# A nanobody against a Streptomyces acyl carrier protein

The target is an acyl carrier protein from Streptomyces acidiscabies: GPLPGGGRRTGLLRDLAKEAPAREAAVGALPSEELSEEELRALLHEQTVSVIVSEMKLERAQLDPDRSLLKSGLDSVMAIVIRRRLERLLERKLPANLVWHQQTVTAIVNYLVTSARS

The starting binder is a 124-residue nanobody: QVQLQESGGGLEQAGDSLRLSCAASGLTFDDYLMGWFRQAPGKEREFVAYISWSGDITYYTNSVKGRFTISRDNAKNTVYLQMNSLKPEDTAVYYCARLTNILRRGRAEAYDYWGQGTQVTVSS

Computed backbone of the complex, before any changes:
Amino acid sequence: GPLPGGGRRTGLLRDLAKEAPAREAAVGALPSEELSEEELRALLHEQTVSVIVSEMKLERAQLDPDRSLLKSGLDSVMAIVIRRRLERLLERKLPANLVWHQQTVTAIVNYLVTSARS
Amino acid sequence: QVQLQESGGGLEQAGDSLRLSCAASGLTFDDYLMGWFRQAPGKEREFVAYISWSGDITYYTNSVKGRFTISRDNAKNTVYLQMNSLKPEDTAVYYCARLTNILRRGRAEAYDYWGQGTQVTVSS
Repeated sequence: GPLPGGGRRTGLLRDLAKEAPAREAAVGALPSEELSEEELRALLHEQTVSVIVSEMKLERAQLDPDRSLLKSGLDSVMAIVIRRRLERLLERKLPANLVWHQQTVTAIVNYLVTSARS
Repeated sequence: QVQLQESGGGLEQAGDSLRLSCAASGLTFDDYLMGWFRQAPGKEREFVAYISWSGDITYYTNSVKGRFTISRDNAKNTVYLQMNSLKPEDTAVYYCARLTNILRRGRAEAYDYWGQGTQVTVSS
């Protein structure tokens, strides 16, 4: 059935998803094409940048994807929130120290692409 | 709180064109990917198209490829769906939505905020 319009991530959408997804997800997945690695990388890059600039309160132009996020003011709370948002993006668990270990947008995206394809 | 509002639906003849709009408020629109879905009477909601934050990466379901174009204007927090060469099977309520799960982007469960929908009706 149709999803209710208007608004929030609320229990209503959660309830519909829980009852529909096993069967409708299989049917709903039929129109999707598998992304090439390049397309997936581009999408993950854009989304990772969006999450990072939002959480670190940076402007997109200020973010160099090859520069360490520590130099842009990353702290431990930001790193945890960024990781959790990325986990939701992939519906996969990620290492607790992902952001600290990888340190750059480019390295994080490389990790995510590998994780999503394995 | 994100709110999405579709507009631009209406009654058209086969072969006509129509442009839908989706205005977002309550969140920085340019942080997220956006998609369009549609639901015909008696059918399940189906994916139509999505667009990346930059606008450079788009995907379309096969039945609309070449006829529909998704675009966005981040300064206006608005996503558009240009529908050309309309067919009776395009008749549906069209919904815009915000994508949260890239791997399942063709599935409604990958989207966390939905508009209320706009009706498009295409007669023969």

The site is mostly helical. Target L43, L44, L89 and L90 offer a hydrophobic surface, with polar E46, Q47, R88 and E91 alongside. The nanobody's CDR1 and CDR2 loops meet the helix carrying target E46 and Q47, while CDR3 reaches the leucines and target E91.

Every complex here is a model, and every binding outcome is a prediction drawn from it rather than a measurement. Numbering runs sequentially along each chain, without an antibody scheme. Each design makes one replacement in the reference, meaning the best design so far.

## The leucine patch and the neighboring glutamate

The first design is I102→R, in CDR3. The isoleucine lies against target L43, L44 and L89, and its backbone hydrogen-bonds to that of L89. As I read the prediction, this is a loss for binding. The model finds no reliable placement for the variant, plausibly because a charged side chain is costly to bury among leucines.

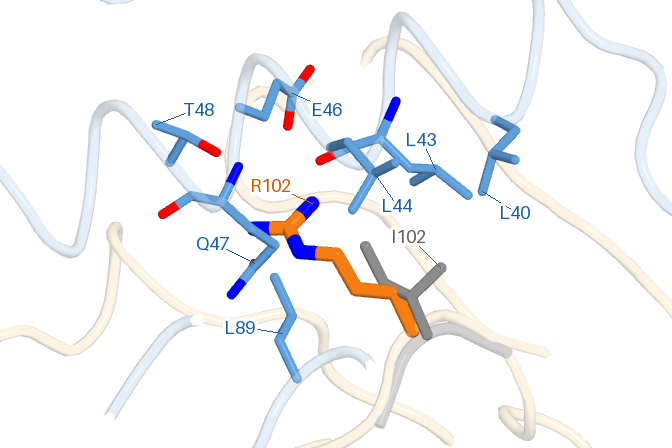
I102→R laid onto the earlier pose near target L43, L44 and L89, with the old side chain gray, the new one orange and target residues blue. Throughout, dashed lines are the polar contacts of just the one model drawn; only those that persist from model to model count as bonds in the text.

S54→L changes a CDR2 serine that rests against target E46 and hydrogen-bonds to it through both backbone and side chain. In this variant, the binder's predicted hold is weaker. No convincing pose emerges, but leucine has no hydroxyl to offer the carboxylate and may also crowd it.

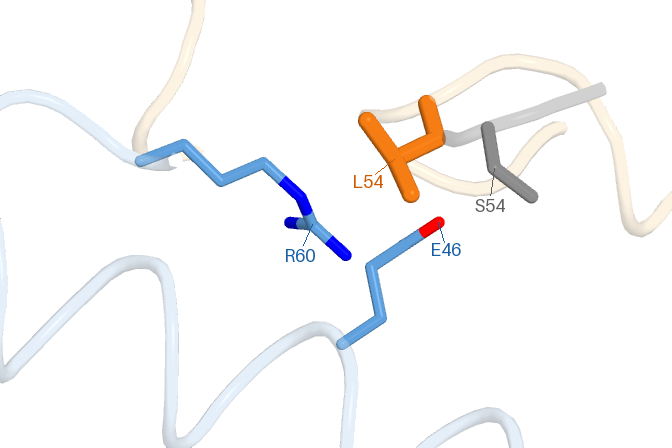
S54→L beside target E46 and R60.

## The base of CDR3 and the helix-facing loops

Y113→E alters a tyrosine at the end of CDR3 that has no consistent contact with the target. The variant is expected to bind about as well as the reference. The pose shifts, but the glutamate finds no steady partner either, which probably explains the indifference. The tyrosine stays.

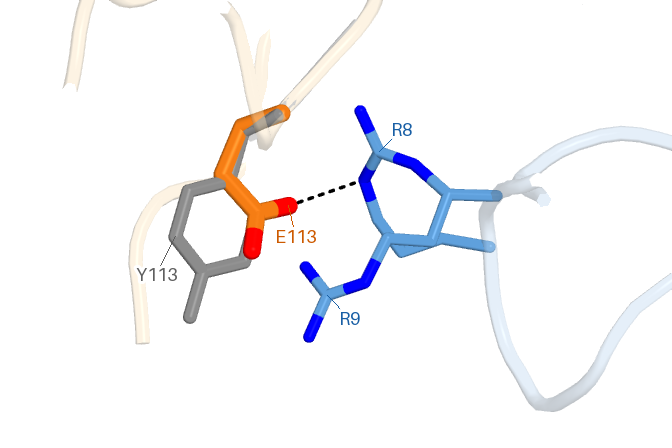
Y113→E near target R8 and R9, with the old binder laid onto the new pose.

L33→I replaces a CDR1 leucine that leans on target Q47. The modelled interface is likely better than the reference's. In an adjusted pose, isoleucine keeps Q47 and also reaches target L43, so branching closer to the backbone seems to fit this helix. This design becomes the reference.

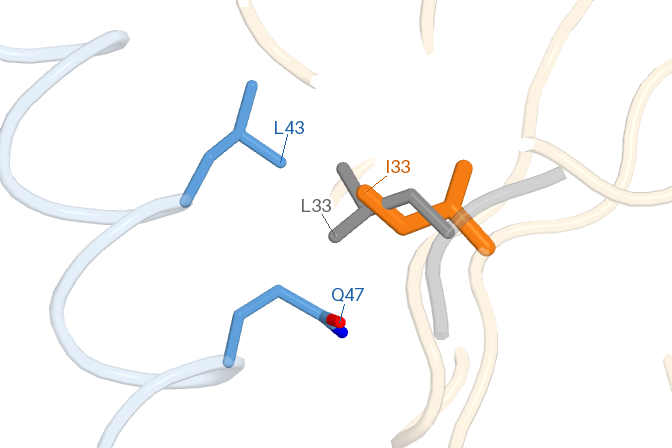
L33→I with target L43 and Q47.

W53→Q changes a CDR2 tryptophan that lies against target R60 while its backbone hydrogen-bonds to target E46. With glutamine in place, predicted binding is weaker than for the reference. The binder moves, keeping the backbone bond and trading R60 for a hydrogen bond to target Q47 and contact with target S50. Perhaps that new bond does not repay the cost of taking the amide out of water.

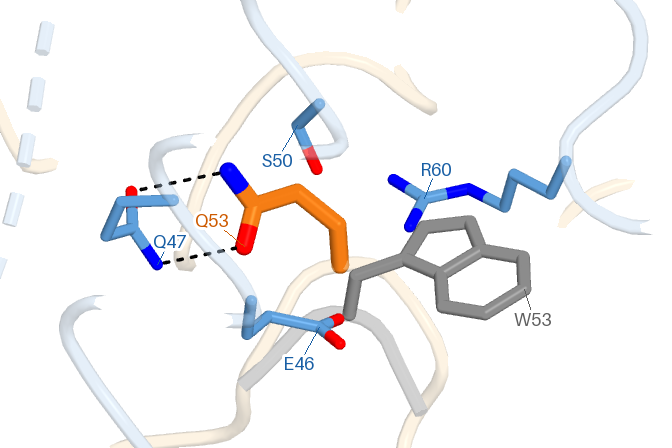
W53→Q among target E46, Q47, S50 and R60.

I33→F puts a ring where the binder's isoleucine touches target L43 and Q47. I read the model as showing a loss for binding. Phenylalanine contacts target L43 and E46 in a shifted pose. Binder D31 gains a backbone hydrogen bond to target S50 and binder W53 rearranges its bonds to E46, but binder I102 loses its backbone pairing with target L89. The ring may be levering CDR3 out of position.

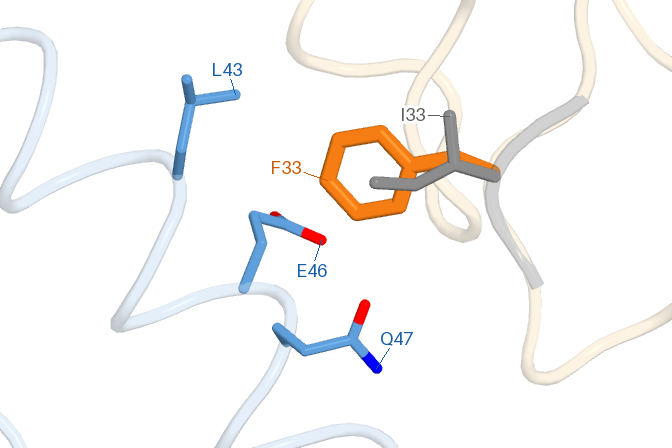
I33→F near target L43, E46 and Q47, with the old binder laid onto the new pose.

I33→H replaces the same isoleucine against target L43 and Q47. Here the computed hold on the target is far weaker. There is no trustworthy pose to inspect, though a polar ring presumably suits this spot in neither shape nor chemistry. Binder I33 is retained.

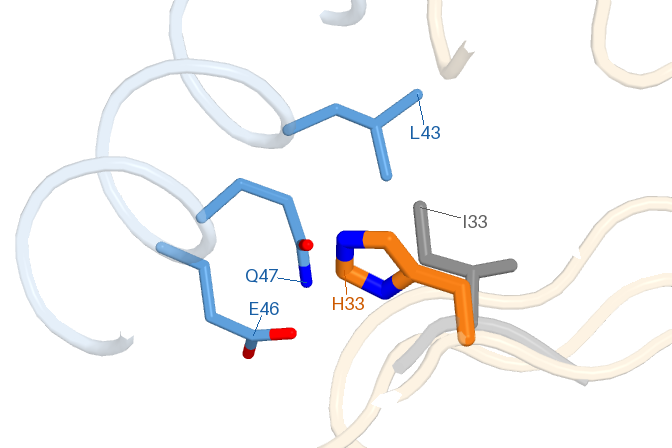
I33→H laid onto the earlier pose beside target L43, E46 and Q47.

## The rim of the interface

E109→L changes a CDR3 glutamate that only grazes target L12. The variant is predicted to be a much weaker binder than the reference. Leucine does contact target L30 and L35, but with the nanobody in a different pose. A new hydrophobic contact need not help when it comes with another way of docking.

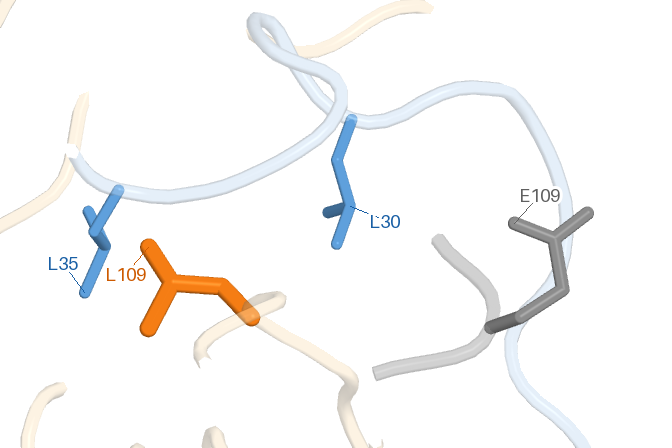
E109→L with target L30 and L35, the old binder laid onto the new pose.

E109→F puts an aromatic side chain at that same glancing contact with target L12. Its predicted interface is likely far worse than the reference's, and the model cannot place it with confidence. Since both hydrophobic replacements fare badly, I suspect the glutamate supports the loop's shape or charge balance. Its direct contacts do not explain the effect.

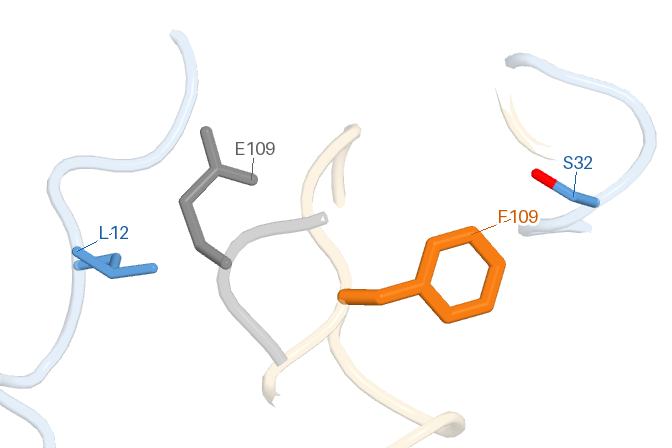
E109→F laid onto the earlier pose near target L12 and S32.

T100→I replaces a CDR3 threonine that brushes target R88 and L89. With isoleucine there, computed binding is about the same as for the reference. The pose shifts, yet the contact stays just as faint, so the added hydrophobic surface probably has little to cover. Threonine is kept.

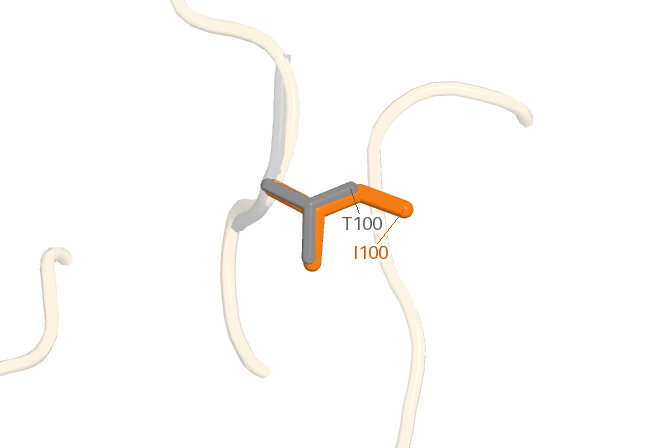
T100→I with the old binder laid onto the new pose and no target residue close enough to draw.

Y59→L changes a CDR2 tyrosine resting on target P31. To my eye, the prediction makes this a non-event for binding. Leucine only skims target L30. As the binder moves, its F47 picks up L30 while its I102 loses a contact with target Q47, and these changes may cancel. The reference stands.

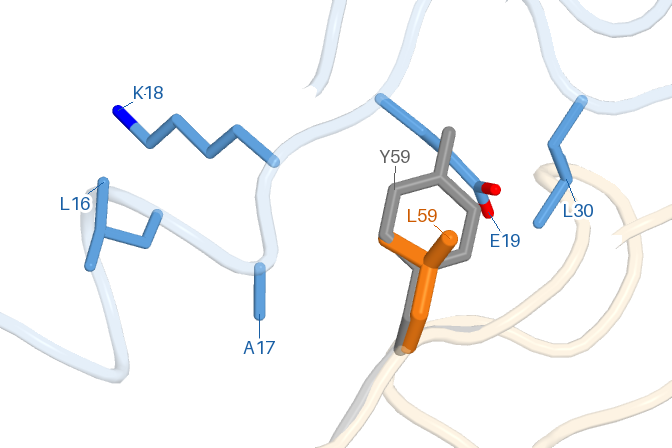
Y59→L near target L16 to E19 and L30, with the old binder laid onto the new pose.

## Either side of the hydrophobic center

L103→E puts a charge where a CDR3 leucine sits against target L90 and A116. The binder's modelled grip is weaker in this variant. Glutamate keeps A116 and forms a salt bridge with target R92, and binder W53 gains target S50. However, in the shifted pose binder I33 leaves target Q47, and binder I102 loses its backbone bond to target L89. The salt bridge apparently cannot make up for the disturbed center.

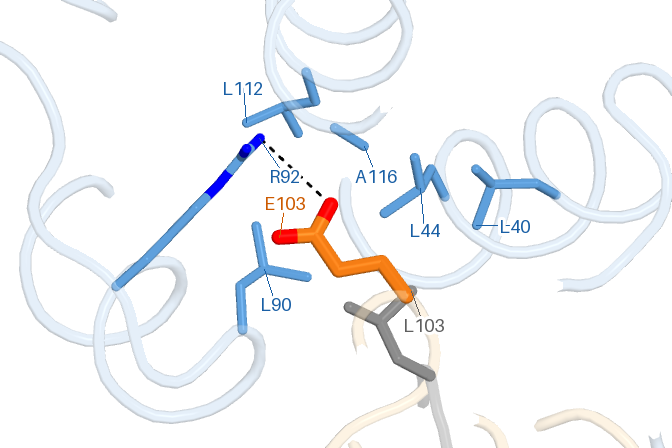
L103→E among target L40, L44, L90, R92 and A116.

W53→A removes the binder's large ring from target R60, at the position whose backbone bonds to target E46. The variant is predicted to be a stronger binder than the reference. The alanine backbone now hydrogen-bonds to both target E46 and Q47. With the shift, binder D31 gains a hydrogen bond to target S54, and the binder's own S54 settles against E46. A small side chain probably lets the loop seat more closely than tryptophan or glutamine allows. A53 joins I33 in the new reference.

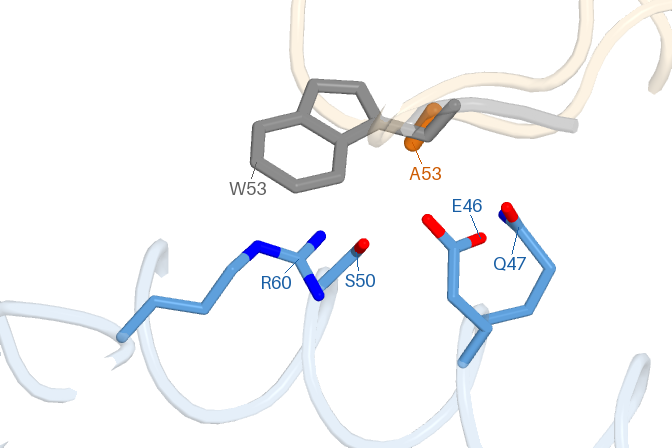
W53→A with target E46, Q47, S50 and R60.

## Along CDR3

N101→Y replaces a binder asparagine that touches and hydrogen-bonds to target E91. The computed interface is likely better than the reference's. Tyrosine gives up that bond but lies against both target R88 and E91. The pose adjusts, bringing binder T100 onto R88 and binder R104 into a salt bridge with E91. The ring plausibly offers a flat surface for the aliphatic stems of those charged residues. Y101 is carried forward.

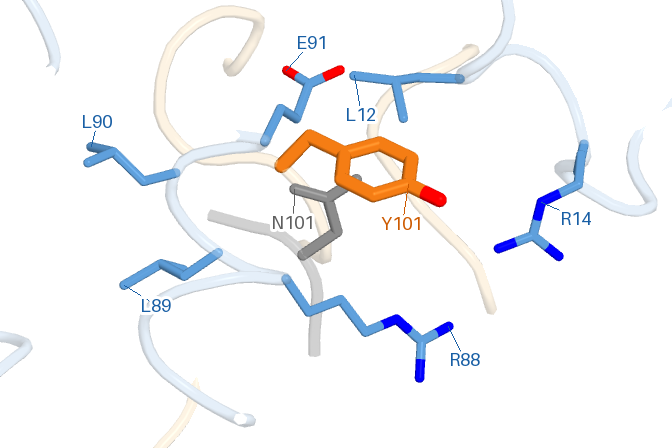
N101→Y near target R88, L89, L90 and E91.

R105→V shortens a binder arginine that, in this reference, hydrogen-bonds to the backbone of target S32 and lies along target S32, L35 and L43. With valine in place, expected binding is about the same. Valine scarcely reaches target P31, but the shifted binder brings its S52 against target E46 and its L103 against target L40, which may compensate. Arginine stays.

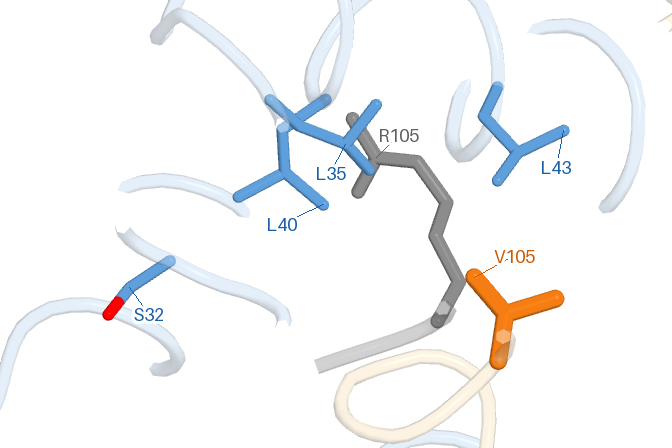
R105→V with target S32, L35, L40 and L43.

Y111→R changes a binder tyrosine with no persistent target contact. As I see it, the prediction is a large loss for binding. The variant has no dependable pose, and interface contacts cannot say why. The tyrosine may brace CDR3 against the body of the nanobody.

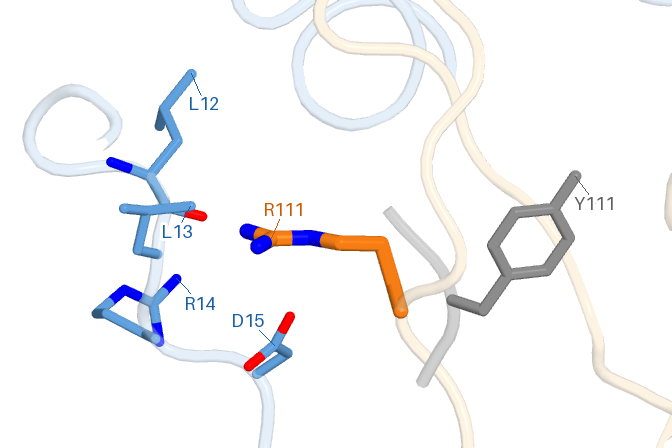
Y111→R laid onto the earlier pose near target L12, L13, R14 and D15.

Y101→F removes the hydroxyl from the binder ring lying on target R88 and E91. In this variant, the predicted hold is essentially unchanged. Phenylalanine keeps both partners, although a shift costs the packing of binder Y59 on target P31 and of binder R105 on target S32. The ring therefore seems to matter more than the hydroxyl. Tyrosine remains.

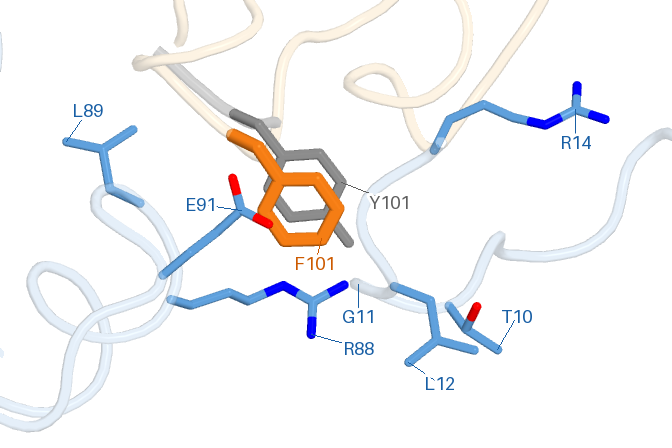
Y101→F near target L12, R14, R88, L89 and E91.

## The interface as a whole

The best design combines L33→I, W53→A and N101→Y, and is predicted to bind far better than the start, with a confidently modelled interface. Its sequence is: QVQLQESGGGLEQAGDSLRLSCAASGLTFDDYIMGWFRQAPGKEREFVAYISASGDITYYTNSVKGRFTISRDNAKNTVYLQMNSLKPEDTAVYYCARLTYILRRGRAEAYDYWGQGTQVTVSS

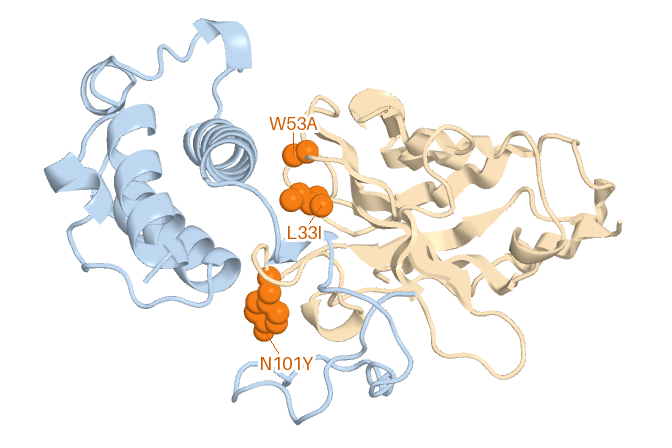
The final complex, with the target pale blue, the binder pale orange and the side chains changed by L33→I, W53→A and N101→Y as orange spheres.

The predictions favor an aliphatic center: binder I33 on target L43 and Q47, binder I102 among target L43, L44 and L89, and binder L103 on target L90 and A116. The backbone bond between binder I102 and target L89 looks worth preserving. Rings at binder position 33, arginine at 102 and glutamate at 103 are all disfavored.

Around that center, the models prefer small CDR2 residues facing target E46, with binder S52 and S54 supplying hydrogen bonds and alanine between them. They also favor an aromatic ring at binder position 101, across target R88 and E91. Salt bridges line the final interface, from binder D31, R104, R107 and D112 to target R85, E91, E33 and R88 respectively, though none is tested on its own.

Binder positions 59, 100, 105 and 113 tolerate the replacements tried without benefiting. Sparse contact does not make a position free to change, however: the predictions strongly favor keeping binder E109 over a hydrophobic residue, and binder Y111 over arginine.